# Tuning a minibinder against a bacterial YybH family protein

The target, a bacterial YybH family protein: MTKRDDETAIRAVFETLSAAFRERDAVRIARQYAPDALIYDLAPPLGHVGMDTKSLEAWLATWQGPIEHTIRDLRISTDGDLALAHSLVHVGATTKQGERAEWWMRATAGLRRANGGWKIVHEHTSVPFHMDGSFRAATDLEP

The starting binder, a 64-residue minibinder: MKPYEEMSLKEKIEFLMRAVQKKSNGQVASASPEAVEEGLGSMSRKELESYLAQLEEMYRVLSE

Backbone model:
Amino acid sequence: MTKRDDETAIRAVFETLSAAFRERDAVRIARQYAPDALIYDLAPPLGHVGMDTKSLEAWLATWQGPIEHTIRDLRISTDGDLALAHSLVHVGATTKQGERAEWWMRATAGLRRANGGWKIVHEHTSVPFHMDGSFRAATDLEP
Amino acid sequence: MKPYEEMSLKEKIEFLMRAVQKKSNGQVASASPEAVEEGLGSMSRKELESYLAQLEEMYRVLSE
Repeated sequence: MTKRDDETAIRAVFETLSAAFRERDAVRIARQYAPDALIYDLAPPLGHVGMDTKSLEAWLATWQGPIEHTIRDLRISTDGDLALAHSLVHVGATTKQGERAEWWMRATAGLRRANGGWKIVHEHTSVPFHMDGSFRAATDLEP
Repeated sequence: MKPYEEMSLKEKIEFLMRAVQKKSNGQVASASPEAVEEGLGSMSRKELESYLAQLEEMYRVLSE
């Protein structure tokens, strides 16, 4: 496999993730992750293992209407069967109570080639804090 | 043990945060009691009611 072929395949993983989030397809989201992937998500706890479909369905059920999920500035580095990807991700959605939630976050992922395909083995997402003493999440930032 | 329906808004949120975390094996967000108290204290009643509704929906789906 060439580096160009690998980058194309890895871009397809992230394109699939974005589409699956917008479609609320929890099975398709979870399929992009290795079963033992280590996830450092935005919310507590500090981390968890795996992307459980039922838990994704529960979270997805709290939103109504379109879910916005857009990846910007995706950069991919590959070395054999390992890859590093990082980007800025926009998420936007409305709760079933009509409240809008929207933010840009940093995303870093490690991927491993397995069984002819690339899977996410580690994902780290974060939003900066305002360093003005409040330490509130900086959900107002844009690229 | 107080029935759920008799719990205050804050008590319901704290109860469901723990229940959802347990049923999702930690995948769905939870916070320490101290962080919950501080965060909930800064939220309006409307925000608290909206958050409670989200937790109730997640708990319902996780319980299916």

The site on the target spans loop residues P44, P45 and H48 to D52, a helical stretch from K54 to T62, and a patch made of T95, K96, Q97 and E99. All structures and effects on binding here are computed from a model's assessment of the interface, not measured. The starting binder has no reliably predicted position on the target, and each mutant is built on, and compared with, the best design so far.

## 1. Q54L

Is the Q54L mutant predicted to be a better binder than the starting design?

Result: No, it is predicted to be a poorer one. Leucine replaces a polar amide with a hydrophobic group in the binder's third helix. Neither version docks convincingly, so there are no contacts to explain the drop.

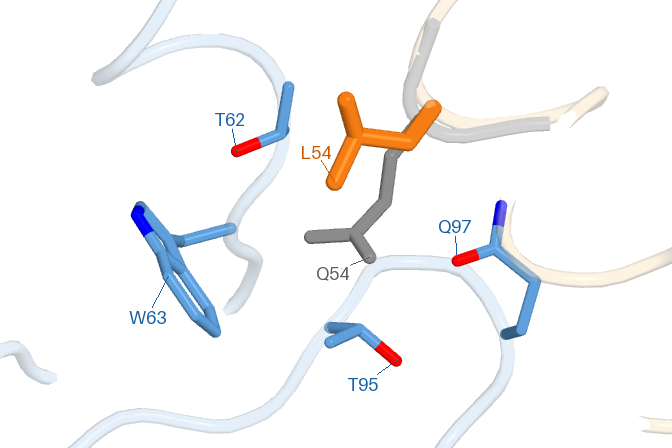
Q54L near target T62, W63, T95 and Q97, with the old side chain in gray, the new one in orange and target residues in blue. In every panel, a dashed line is a polar contact in that particular model; a bond that most other predictions lack is treated as absent in the text.

## 2. E57N/V61A

Does the E57N/V61A mutant lose predicted affinity for the target?

Result: Yes, predicted affinity is lost. The pair removes a negative charge and trims a hydrophobic side chain, one turn apart on the binder's third helix. The placement stays uncertain, and neither mutation can be blamed individually.

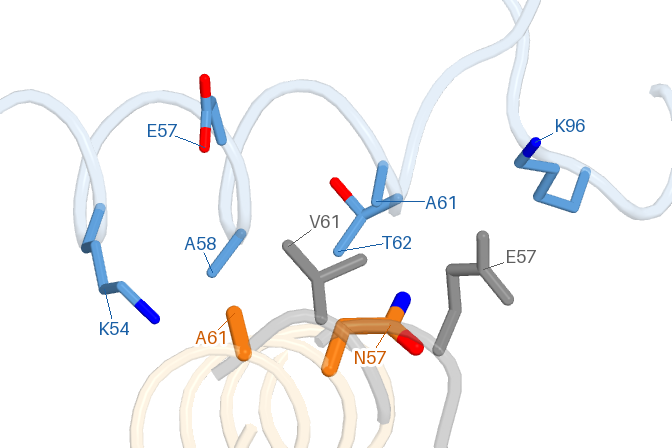
Binder mutations E57N/V61A with target K54, E57, A58, A61, T62 and K96.

## 3. M58V

Is M58V expected to be favourable or unfavourable for binding?

Result: Unfavourable, by prediction. In the binder's third helix, a long, flexible methionine becomes a short valine that branches next to the backbone. Such beta-branched residues tend to suit helices less well, which may matter, though there is no dependable pose to check.

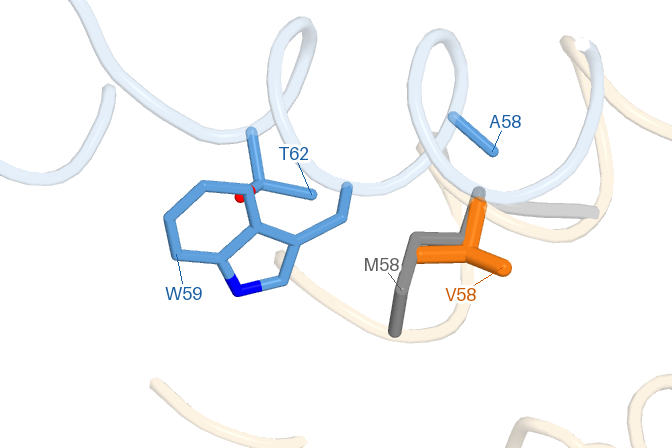
Binder mutation M58V with target A58, W59 and T62.

## 4. E47D

How does E47D alter the modelled interaction with the target?

Result: It leaves the modelled interaction about the same. This third-helix position keeps its negative charge on a side chain one carbon shorter, and the binder still has no settled place on the target.

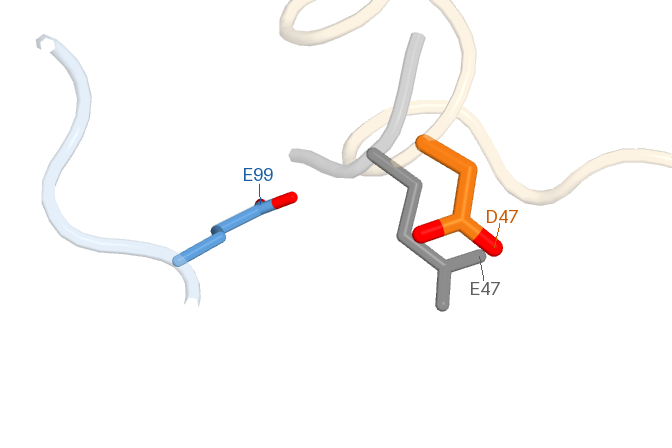
Binder mutation E47D with target E99.

## 5. K46A/M58Q

Is K46A/M58Q predicted to bind better than the best design so far?

Result: No, they are predicted to be on par. The third helix loses a positive charge at binder position 46, while 58 becomes polar but stays long and unbranched near the backbone. Docking remains unresolved, so this tie says little about what either position prefers.

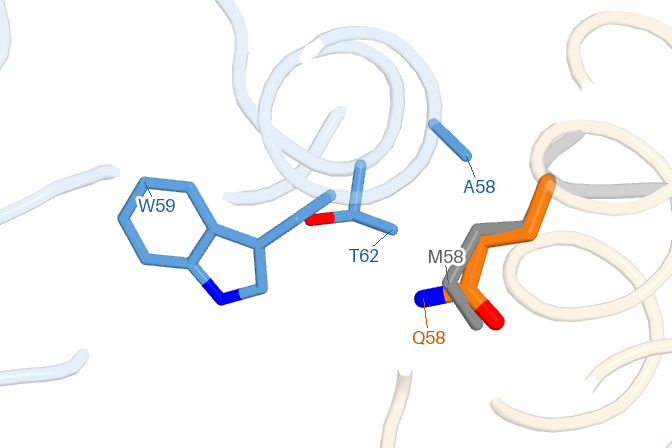
Binder mutation M58Q with target A58, W59 and T62.

## 6. V28L

Does the V28L mutant lose affinity in the prediction?

Result: No, it makes a large predicted gain. The binder now takes up a well-defined position, with L28, in the loop after its first helix, resting against target S55. Leucine extends further than valine, and that reach plausibly helps seat the loop on the target's helix. V28L is carried forward.

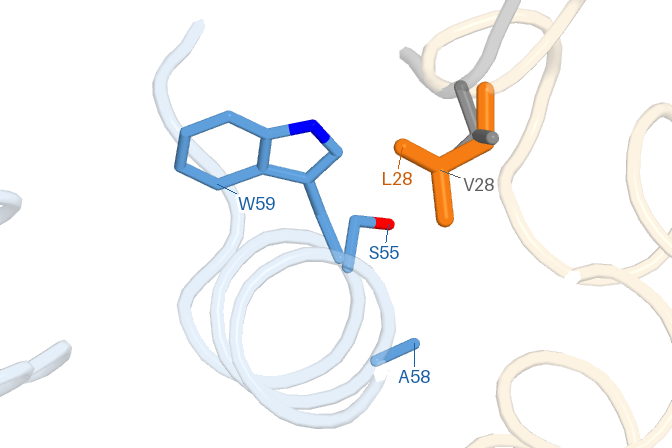
Binder mutation V28L with target S55, A58 and W59.

## 7. L62N

Is L62N favourable or unfavourable for predicted binding?

Result: Strongly unfavourable, according to the model. Binder L62, in the third helix, lies against target K54 and A58, and with asparagine the defined pose disappears. The likely reason is that a polar amide is a poor substitute for leucine against a methyl group and the hydrocarbon stem of a lysine.

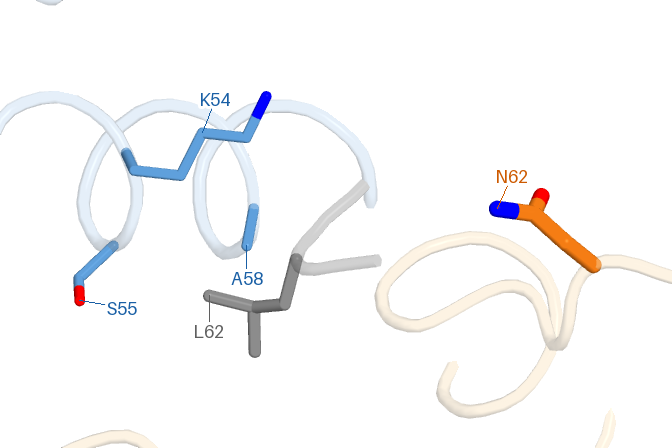
Binder mutation L62N, overlaid on the earlier design's pose, with target K54, S55 and A58.

## 8. A29L/S30T

What does A29L/S30T do to the computed interaction?

Result: The computed interaction is diminished. In the binder's loop, A29 grazes target A43, P44 and P45, whereas L29 grazes only P44. Binder S30 just brushes P44, and T30 settles against P45. That new packing brings no net benefit, perhaps because extra bulk fits poorly beside the rigid prolines, but the two mutations' effects cannot be separated.

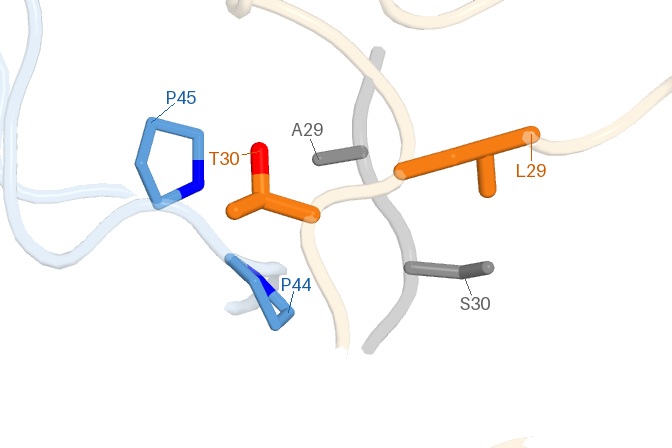
Binder mutations A29L/S30T with target P44 and P45.

## 9. A53F

Is the A53F version expected to be a better binder than the best design so far?

Result: No, it is expected to be poorer. Alanine and phenylalanine at this third-helix position both lean on target Q97, so the ring finds no new partner. Meanwhile, binder Q27 loses its hydrogen bond to the backbone of target G50, suggesting that the larger side chain shifts the binder slightly.

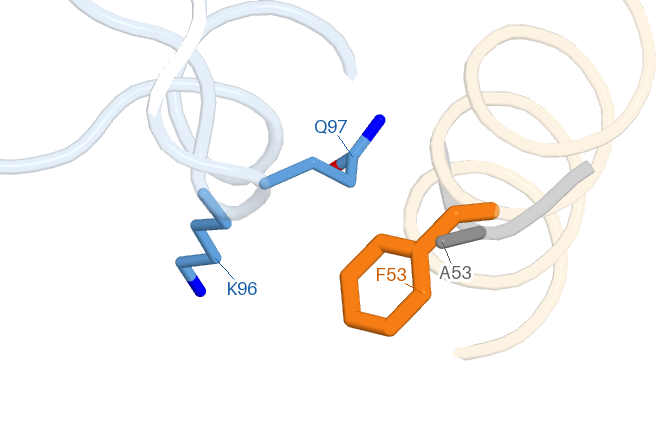
Binder mutation A53F with target K96 and Q97.

## 10. S30W/A53Q

Is affinity predicted to fall with S30W/A53Q?

Result: Yes, the prediction is for lower affinity. In the binder's loop, W30 only skims target P44, just as serine does. Binder Q53 keeps the packing on target Q97 and adds a hydrogen bond to it, so the contacts do not account for the loss. Either mutation could be responsible.

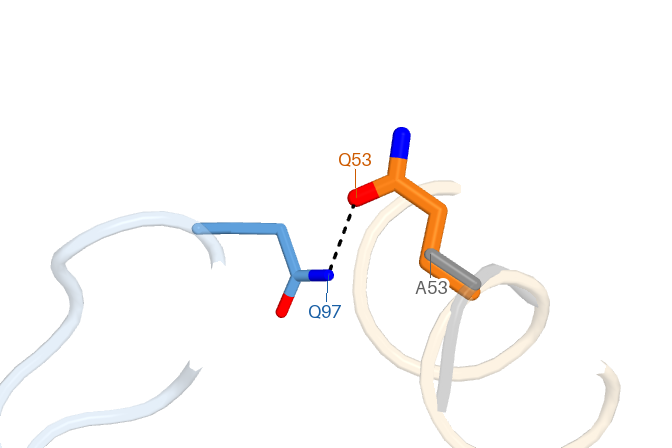
Binder mutation A53Q with target Q97.

## 11. M58I

Does the model find M58I favourable or unfavourable for binding?

Result: It is predicted to be highly unfavourable. Binder M58 nestles against target A58, W59 and T62, and with isoleucine the binder can no longer be placed reliably. Both beta-branched replacements, valine and isoleucine, fare badly, while glutamine with K46A makes little difference in the undocked design. Shape and reach therefore seem to matter here, beyond hydrophobicity alone.

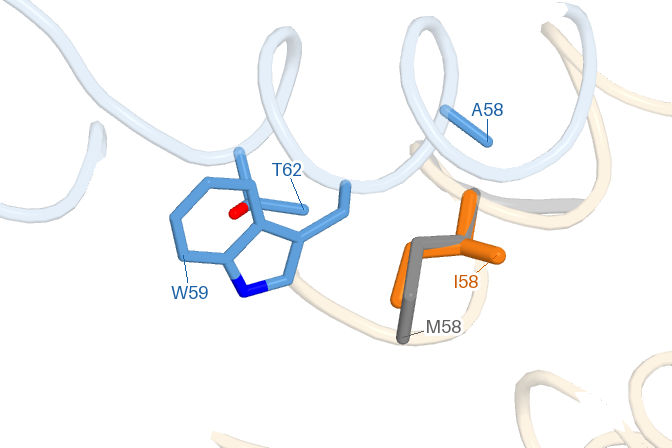
Binder mutation M58I with target A58, W59 and T62.

## 12. A31G

How does A31G change the predicted interaction?

Result: The predicted interaction is enhanced. This loop position makes only glancing contact with target P44 before and after, and the changes appear elsewhere. Binder A29 now packs against P44 and binder S50 against target Q97, while binder E57 leaves target T62. Glycine's backbone freedom may let the loop settle more closely. A31G joins V28L in the best design so far.

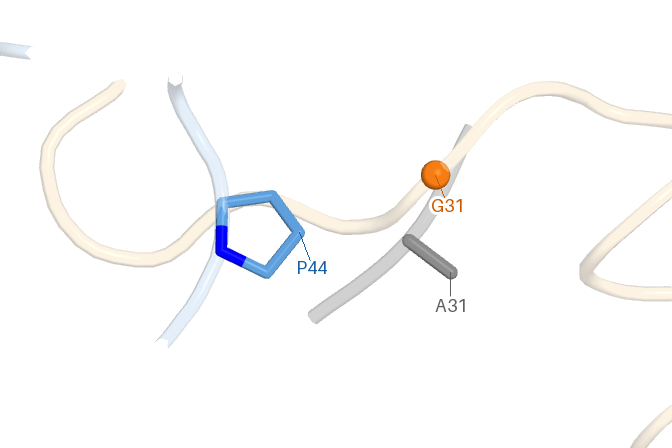
Binder mutation A31G with target P44.

## 13. Q27A

Is the Q27A mutant modelled as a better binder than the best design so far?

Result: No, it is modelled as a much poorer one. In the binder's loop, Q27 lies against target H48 and hydrogen-bonds to the backbone of V49, G50 and D52. Alanine has no amide for those bonds and merely brushes target P44, P45 and S55. Binder A29 also loses its packing on P44, although binder E57 regains target T62. The glutamine appears to anchor the loop.

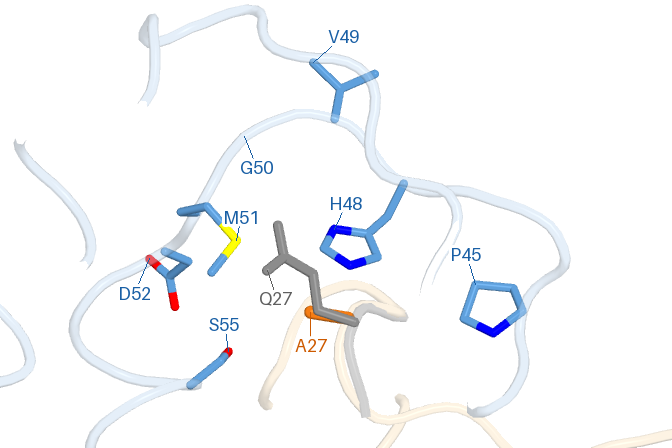
Binder mutation Q27A with target P45, H48 to D52, and S55.

## 14. E14R/A29G

Does E14R/A29G cost the binder any predicted affinity?

Result: No, it gains predicted affinity. Binder position 14, in the first helix, reverses its charge but has no lasting contact with the target in either form. At binder position 29, alanine's packing on target P44 gives way to a hydrogen bond between glycine's backbone and that of P44. Losing the methyl group may allow a closer approach, although a contribution from R14 cannot be excluded. Both mutations are carried forward.

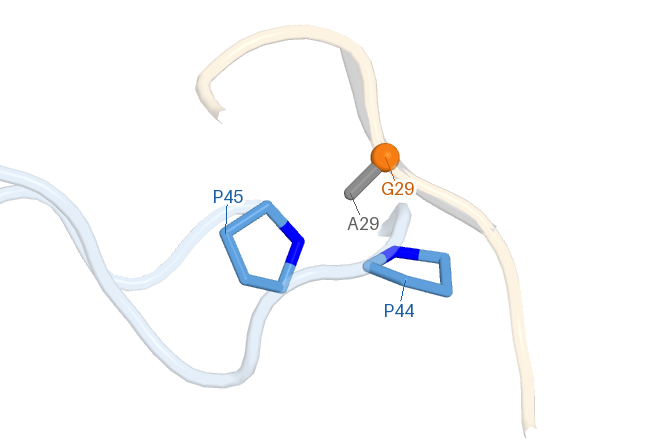
Binder mutation A29G with target P44 and P45.

## 15. Q27A

With E14R/A29G in place, is Q27A computed to be favourable or unfavourable?

Result: It is computed to be unfavourable, though less severely than before. Binder A27 keeps the packing on target H48 but forfeits glutamine's hydrogen bonds to the backbone of target V49 and D52. Since the packing survives, the amide's bonds are the likely source of the difference.

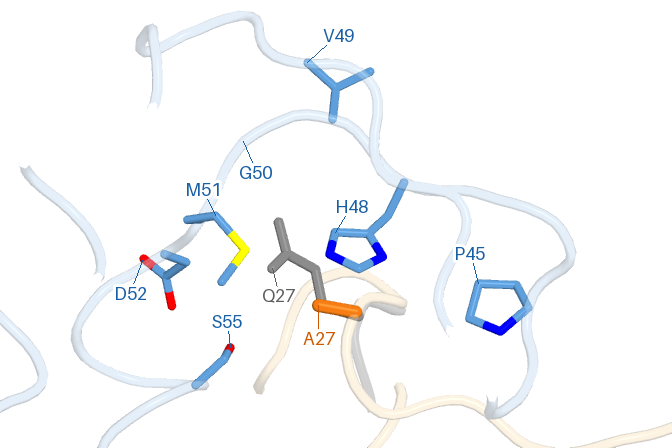
Binder mutation Q27A with target P45, H48 to D52, and S55.

## 16. S24K

How does S24K alter the expected interaction with the target?

Result: The expected interaction is greatly diminished. Serine and lysine at this first-helix position both make only faint contact with target S55, but the adjoining binder loop rearranges. Binder G26 and L28 form backbone hydrogen bonds with target V49 and L46, respectively. Binder Q27 moves onto target P45, giving up H48 and its bonds to V49 and D52. The long, charged lysine seems to dislodge that anchor, and the new bonds do not compensate.

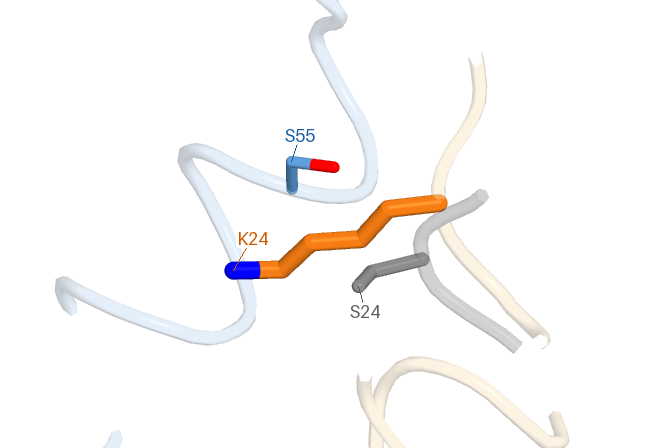
Binder mutation S24K with target S55.

## What this target wants from a binder

The best design overall is E14R/V28L/A29G/A31G, with a confidently modelled interface and far better predicted binding than the start.

Its sequence: MKPYEEMSLKEKIRFLMRAVQKKSNGQLGSGSPEAVEEGLGSMSRKELESYLAQLEEMYRVLSE

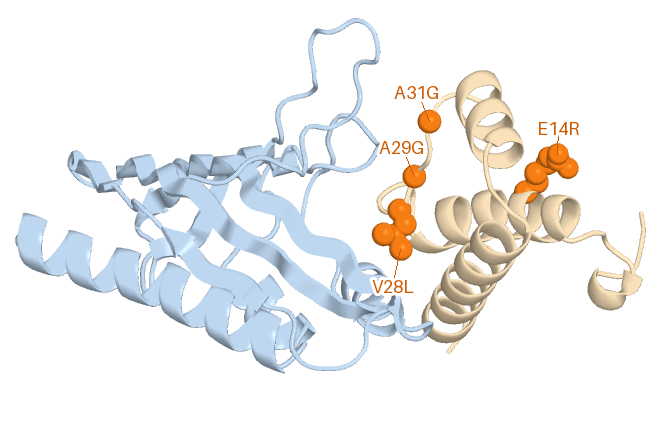
The final complex, with the target in pale blue, the binder in pale orange and side chains that differ from the start as orange spheres.

The predictions favor a binder that grips with both its loop and its third helix. The loop needs glutamine at 27 to bond with the backbone of target V49 and D52, and leucine at 28 to reach target S55. Glycine is favored at 31 and probably at 29, beside target P44, though A29G is only tested together with E14R.

On the helix, the predictions favor a long, flexible methionine at 58 against target A58, W59 and T62, a hydrophobic leucine at 62 against target K54 and A58, and a small alanine at 53 beside target Q97. Binder Q54 rests on target T62, and binder V61 on target E57 and A58. Polar contacts complete the face: binder S50 hydrogen-bonds to target E99, and binder E57 forms a salt bridge with target K96. Binder R60 puts a like charge near that lysine, a possible drawback that remains untested.

The predictions argue against lysine at binder position 24, losing the amide at 27, beta-branching at 58 and asparagine at 62. They also discourage bulk at 53 and, less certainly, at 29 and 30. An added contact appears to be worth little here if it disturbs the loop's hold on the target backbone.